# Nanobody variants against a MarR family regulator

A valine at the start of a helix, ringed by hydrophobic binder side chains, marked this site on a MarR family transcriptional regulator from Alphaproteobacteria. All structures and binding outcomes described here were computed, and none was measured.

Target sequence: MLRTLSLEQVRGEMPDLTTRQAAILLTIYLEPPPHTVRGLAAKLNVTKPVITRALDTMGALGLVSRHRDEKDRRNVLIKRTVTGALYVEKLGDLMIAKARELPL

Starting nanobody (VHH): QVQLVESGGGLVQAGGSLRLSCAASGFTFSSDMMAWFRRAPGKEREFVAYIDTEDDITEYTDSVKGRFTISRDHAKNTVSLQMNSLRPEDTAVYYCAKAVKSRGRPKFYWGQGTRVTVSA

Predicted starting complex, target first:
Amino acid sequence: MLRTLSLEQVRGEMPDLTTRQAAILLTIYLEPPPHTVRGLAAKLNVTKPVITRALDTMGALGLVSRHRDEKDRRNVLIKRTVTGALYVEKLGDLMIAKARELPL
Amino acid sequence: QVQLVESGGGLVQAGGSLRLSCAASGFTFSSDMMAWFRRAPGKEREFVAYIDTEDDITEYTDSVKGRFTISRDHAKNTVSLQMNSLRPEDTAVYYCAKAVKSRGRPKFYWGQGTRVTVSA
């Protein structure tokens, strides 16, 4: 079940993310952990509810997961997934392919 | 040249154990993840297990939880999959995968695979 759903998301059409959702996702995958709701909100200069809504959407797509911080139980750590890493790879591949199509 | 080489596959009876190993070479960037996938005859490639190389958090597909253990050697960029209580449905070609940052984005590299056959 999980494998089939993850593969359909990767093989089919990529989920359309808003620009904000994509920025949050790329921050999680390209910058060093730890990633927290508070840290992402501060880094991207948005409110914590904006981050939480984006994570709810991307979590439902399997692109991130959330884990409680053992050192501070009120803190939620944002973790990478295989599906999310494959998505970010595919996004980068598409960007490279688009750049190569540009005329001189 | 970057390369992933799997080893440890073979024929084993149901209930037995195997340990797969994956040696990575030629990589100049740190890895975010190492993972195992498998492809059973006539089926699509499926996720088995991964390990995040920064904090060693692991995840497994449901059908292998409690039977398979992924681990890695931090110094050698090597990942292993200990497979216990093997079943005939675990028969597949097992692929090592490594995600690294290349030009600021993750890029997956795949090994050639090692065959595991579990006889009844």

Numbering runs sequentially along each chain and follows no antibody scheme. That valine, target Val82, lay against the binder's Met33 in CDR1, Phe37 in the framework and Tyr50 in CDR2. Binder Asp55 paired with target Lys79 on a nearby strand, while CDR3 followed the target helix from Ala85 to Asp93. Each variant carried one replacement and was compared with the incumbent, the best design up to that point.

## 1. E59H

Variant E59H, in CDR2, was predicted to behave as a binder equivalent to the incumbent, which was retained. Glu59 had only grazed target His67, and the histidine found no lasting partner. With so little contact, the negative charge apparently mattered little.

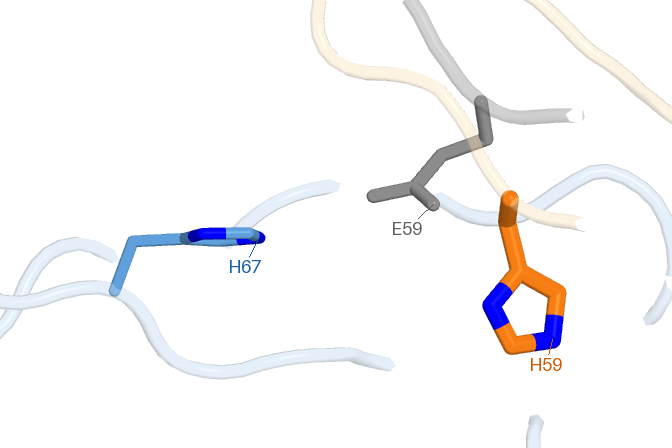
E59H near target His67, with the old side chain gray, the new one orange and target residues blue. Dashes in these pictures mark polar contacts in a single prediction; the text goes by what most predictions agree on, which may be fewer bonds.

## 2. R105Q

With R105Q, in CDR3, the binder was predicted to hold the target less firmly. Arg105 had formed a salt bridge with Asp93 on the target helix. Neutral glutamine cannot supply that charge pairing, a plausible cause, although the variant could not be placed reliably on the target.

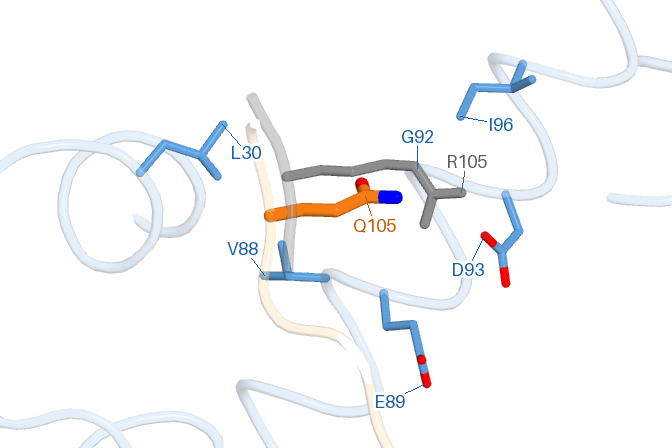
R105Q with target Glu89, Gly92, Asp93 and Ile96.

## 3. F108V

In the model's estimate, F108V left the binder binding less tightly. Phe108, in CDR3, had rested against target Ala85, Leu86 and Glu89, with a backbone hydrogen bond to Glu89. The variant's pose was uncertain, but valine may have been too small to cover this stretch of helix.

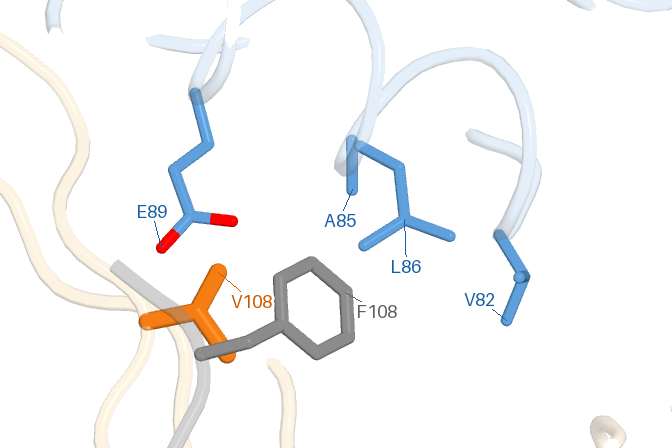
F108V with target Val82, Ala85, Leu86 and Glu89.

## 4. K107R

The predicted affinity of K107R marked a decline from the incumbent. Lys107, in CDR3, had merely brushed target Glu89, and arginine preserved its charge. No dependable pose emerged, and the contacts did not explain the loss.

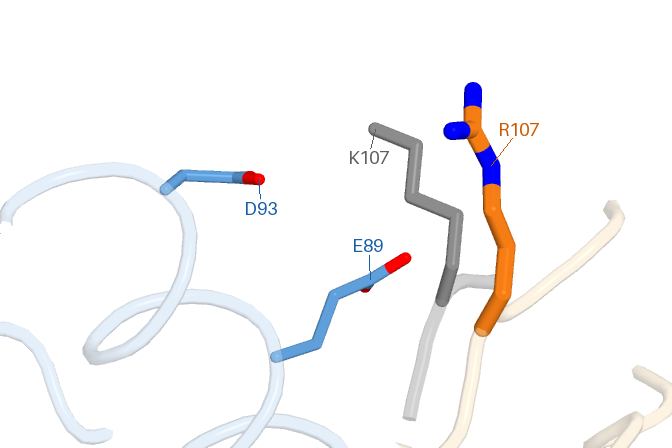
K107R near target Glu89 and Asp93.

## 5. F108Y

Predicted binding went down with F108Y. Tyrosine kept the aromatic ring that had lain against target Ala85, Leu86 and Glu89, but added a hydroxyl. A polar group may have been unwelcome on this largely nonpolar patch, though the variant's placement was too uncertain to tell.

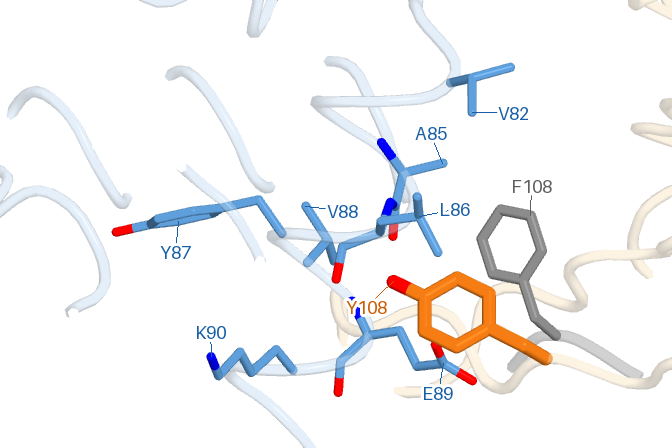
F108Y laid onto the earlier design's pose, with target Val82, Ala85, Leu86 and Glu89.

## 6. R105V

Variant R105V behaved as a compromised binder in the predictions. Short, nonpolar valine had neither the reach nor the charge to replace arginine's salt bridge with target Asp93. That explanation rested on the incumbent's structure, since the variant gave no trustworthy pose.

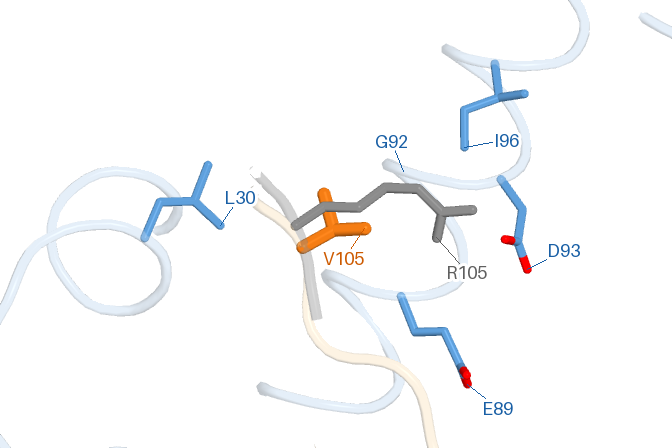
R105V with target Gly92, Asp93 and Ile96.

## 7. R105K

With R105K, the binder was expected to hold the target less firmly. Lysine kept the positive charge, yet no reliable pose resulted. Together with the glutamine and valine variants, this suggested that pairing with target Asp93 depended on arginine's longer reach or its broad, hydrogen-bonding guanidinium group.

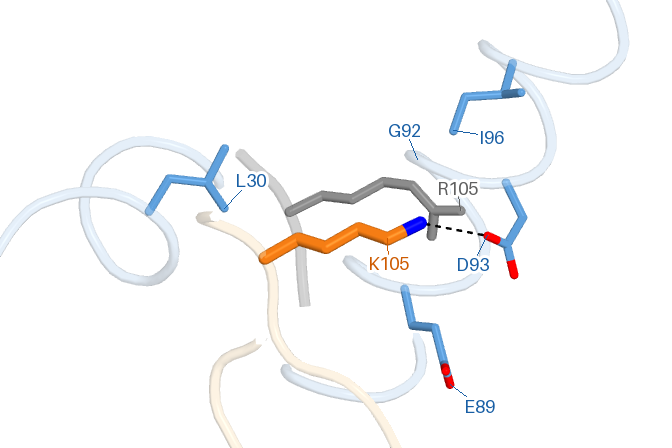
R105K with target Glu89, Asp93 and Ile96.

## 8. P106V

By the model's account, P106V left the binder binding far more tightly, and this variant became the incumbent. Pro106, in CDR3, had touched target Val88. Valine lay against both Val88 and Ala85, and the binder's neighboring Arg105 gained contact with target Ile96. A branched hydrophobic side chain probably fitted the helix surface better, and removing proline's backbone constraint may also have let the loop settle.

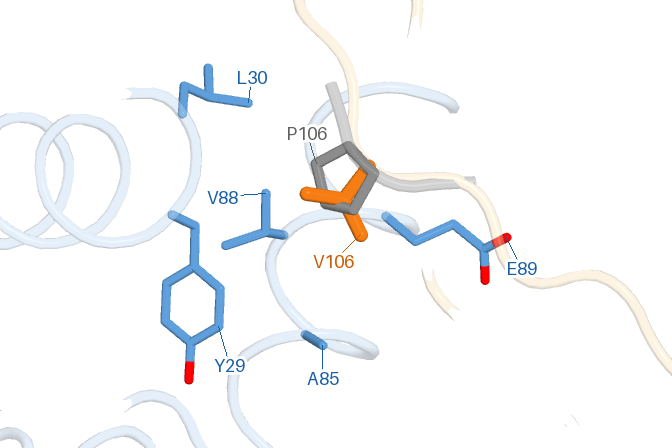
P106V with target Tyr29, Leu30, Ala85 and Val88.

## 9. F108Y

For F108Y, now alongside Val106, computed affinity fell below the incumbent's. Tyr108 kept phenylalanine's contacts and added a hydrogen bond to the backbone of target Val82, while binder Lys107 gained packing and a salt bridge with target Glu89. These additions did not account for the decline. One possibility was that stripping water from the hydroxyl cost more than its new bond repaid.

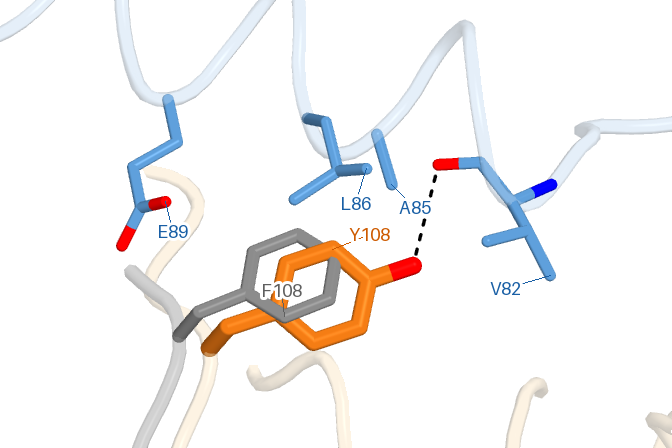
F108Y with target Val82, Ala85, Leu86 and Glu89.

## 10. A99M

Modelled binding went down with A99M, in CDR3. Ala99 had made no persistent contact with the target, whereas methionine reached target Ala85. Binder Val106 and Phe108 already met that residue, so the extra bulk may have crowded an occupied space.

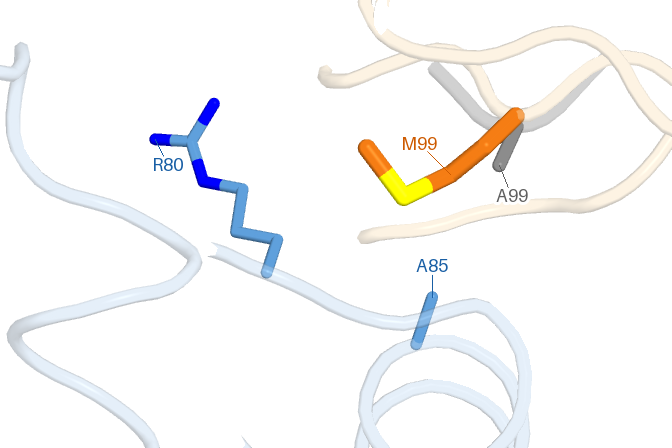
A99M near target Arg80 and Ala85.

## 11. V106Y

Variant V106Y was predicted to be a weaker binder than the incumbent. Tyrosine retained valine's contacts with target Ala85 and Val88 and extended to Tyr29 and Leu30 on another target helix. Touching more surface did not help, perhaps because the loop had to shift to accommodate the large ring.

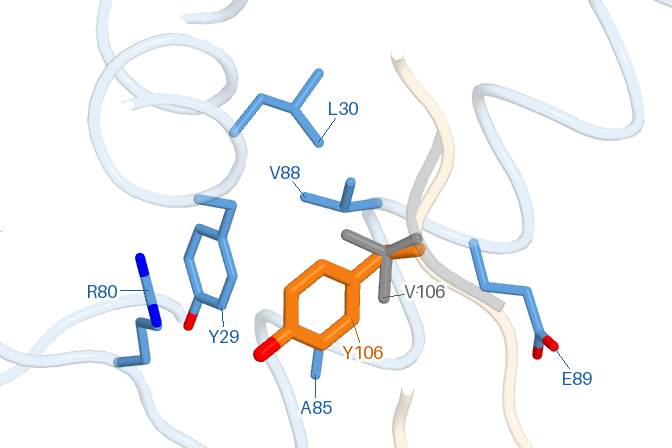
V106Y with target Tyr29, Leu30, Ala85 and Val88.

## 12. F108I

With F108I, the modelled binder held the target far less firmly. Isoleucine still met target Ala85, Leu86 and Glu89 and kept the backbone hydrogen bond, so the contacts alone did not explain the drop. A flat ring presumably covered the helix in a way that a branched aliphatic side chain could not.

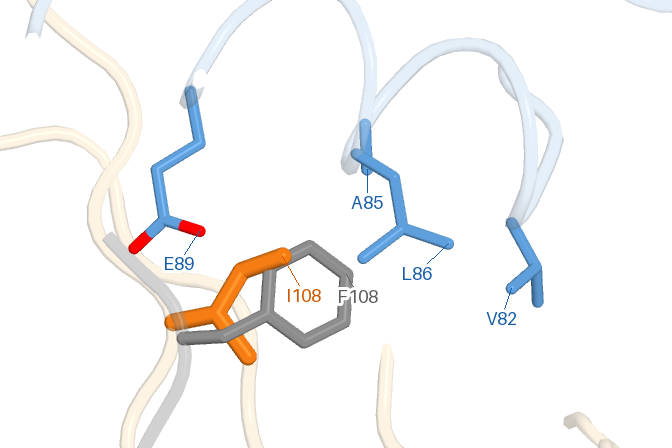
F108I with target Ala85, Leu86 and Glu89.

## 13. F108S

According to the prediction, F108S left the binder binding much less tightly. Serine kept the backbone hydrogen bond to target Glu89 and made another hydrogen bond to that residue, which binder Val106 now also touched. However, the ring's packing against Ala85, Leu86 and Glu89 was gone, and a small polar group apparently could not compensate.

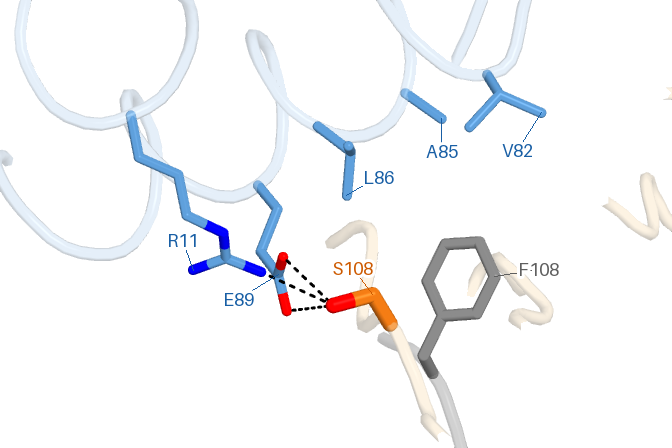
F108S with target Arg11, Ala85, Leu86 and Glu89.

## 14. Y50D

The computed affinity of Y50D, in CDR2, showed a decline from the incumbent. Tyr50 had leaned on target Thr81 and Val82. Aspartate stayed against Val82 and hydrogen-bonded to its backbone but lost Thr81, while binder Glu59 gained a hydrogen bond to target Ser65. Exchanging aromatic surface for a charge beside a hydrophobic residue probably outweighed the new bonds.

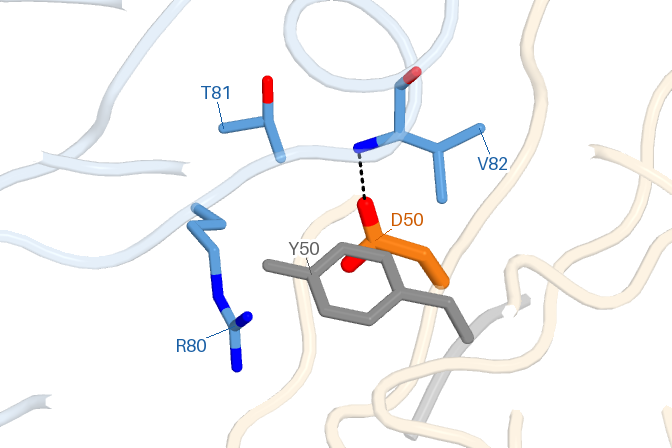
Y50D with target Arg80, Thr81 and Val82.

## 15. V106K

Predicted binding went down sharply with V106K. Lysine kept contact with target Ala85 and reached Tyr29 but lost Val88, which proline, valine and tyrosine had all touched. A charged group seemed poorly suited to this nonpolar spot, despite a new salt bridge between binder Lys107 and target Glu89.

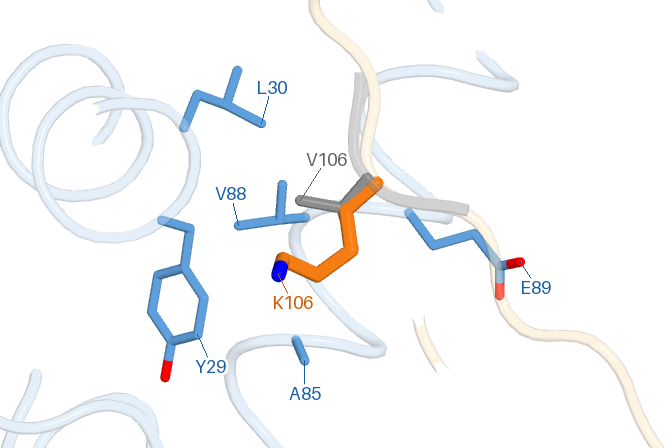
V106K with target Tyr29, Ala85, Val88 and Glu89.

## 16. F108R

Variant F108R behaved as a severely compromised binder in the model. Arginine kept the contacts with target Leu86 and Glu89 and formed a salt bridge to the latter, but left Ala85. Elsewhere, binder Phe37 lost its contacts with target Val82 and Leu86, and binder Met33 gained one with target Tyr29. The charge pair appeared to come at the expense of the hydrophobic center of the interface.

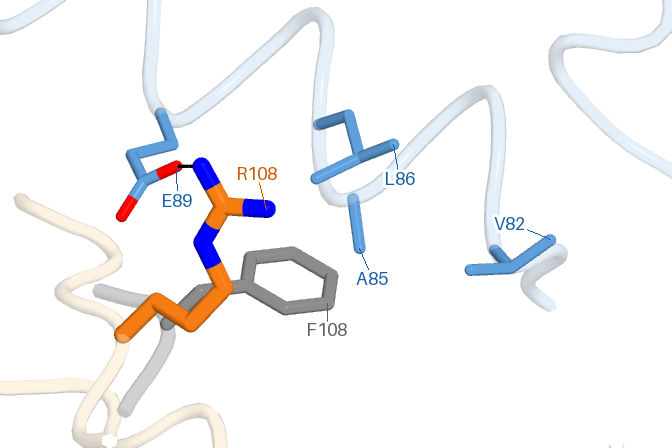
F108R with target Val82, Ala85, Leu86 and Glu89.

## 17. I57Y

With I57Y, in CDR2, the binder was predicted to hold the target more firmly, and the replacement joined P106V in the incumbent. Ile57 had rested on target Lys79. Tyrosine kept that contact, lay against target His67 and hydrogen-bonded to Ser65 and His67, while binder Met33 gained contact with target Ala85. A ring with a polar tip seemed well matched to these more polar strand residues.

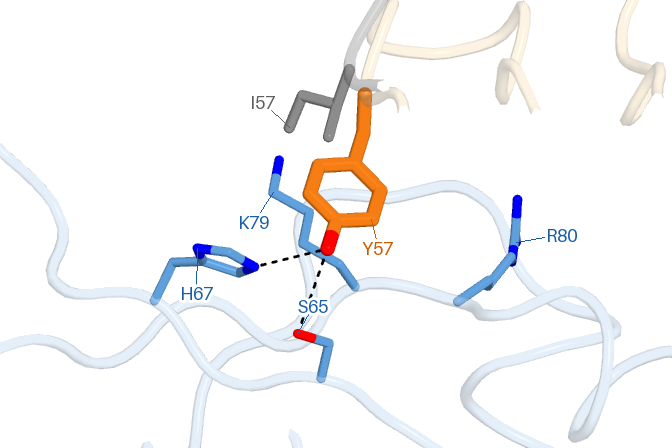
I57Y with target Ser65, His67, Lys79 and Arg80.

## 18. G104A

As modelled, G104A left the binder binding about as tightly, and it was not carried forward. Glycine and alanine at this CDR3 position both only skimmed target Leu30, so the added methyl group seemed neither useful nor obstructive.

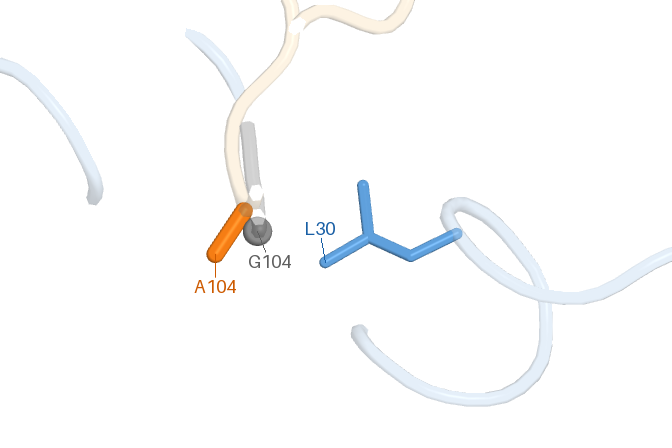
G104A near target Leu30.

## 19. Y50W

The predicted affinity of Y50W was an improvement over the incumbent, and the replacement was kept. In the incumbent, Tyr50 had touched target Arg80 and Val82. Tryptophan extended this to Thr81 and Ala85 and hydrogen-bonded to the Arg80 backbone. Binder Tyr57 gained contact with target Arg80 but lost its hydrogen bond to His67, and binder Met33 left target Ala85. The larger ring probably covered the junction of loop and helix well enough to offset those losses.

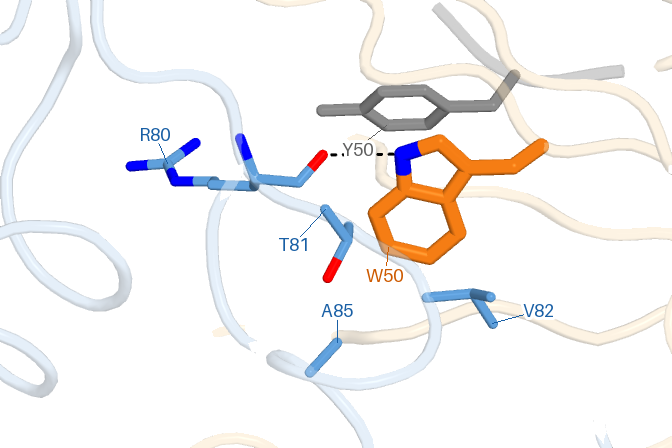
Y50W with target Arg80, Thr81, Val82 and Ala85.

## The resulting design

The best design overall combined P106V, I57Y and Y50W. It was predicted to bind far better than the start, and its interface was modelled with confidence.

Final sequence: QVQLVESGGGLVQAGGSLRLSCAASGFTFSSDMMAWFRRAPGKEREFVAWIDTEDDYTEYTDSVKGRFTISRDHAKNTVSLQMNSLRPEDTAVYYCAKAVKSRGRVKFYWGQGTRVTVSA

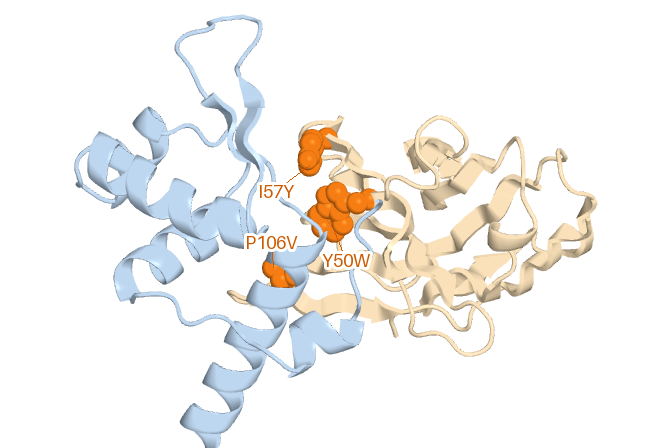
The whole final complex, with the target pale blue, the binder pale orange and side chains that differ from the start as orange spheres.

## What this target wants from a binder

Along the target helix, the predictions favored a specific set of CDR3 side chains: arginine at 105 facing Asp93 and Ile96, compact hydrophobic valine at 106 against Val88, and phenylalanine at 108 across Ala85, Leu86 and Glu89. Even the conservative replacements R105K and F108Y lowered predicted binding.

In CDR2, they favored aromatic residues able to hydrogen-bond: tryptophan at 50 over target Arg80 to Val82, and tyrosine at 57 beside target Ser65, His67 and Lys79. In the final model, binder Phe37 and Phe47 also lay against target Val82, binder Asp52 and Glu54 paired with target Arg80, and binder Asp55 paired with target Lys79, although none of these positions was varied.

The replacements tried at binder positions 59 and 104 made little difference. The predictions disfavored methionine at 99, arginine at 107, a bulky ring at 106, and the charged residues tried at 50, 106 and 108. At those last three positions, they favored a well-fitted, largely nonpolar side chain over hydrogen bonds or salt bridges gained at its expense.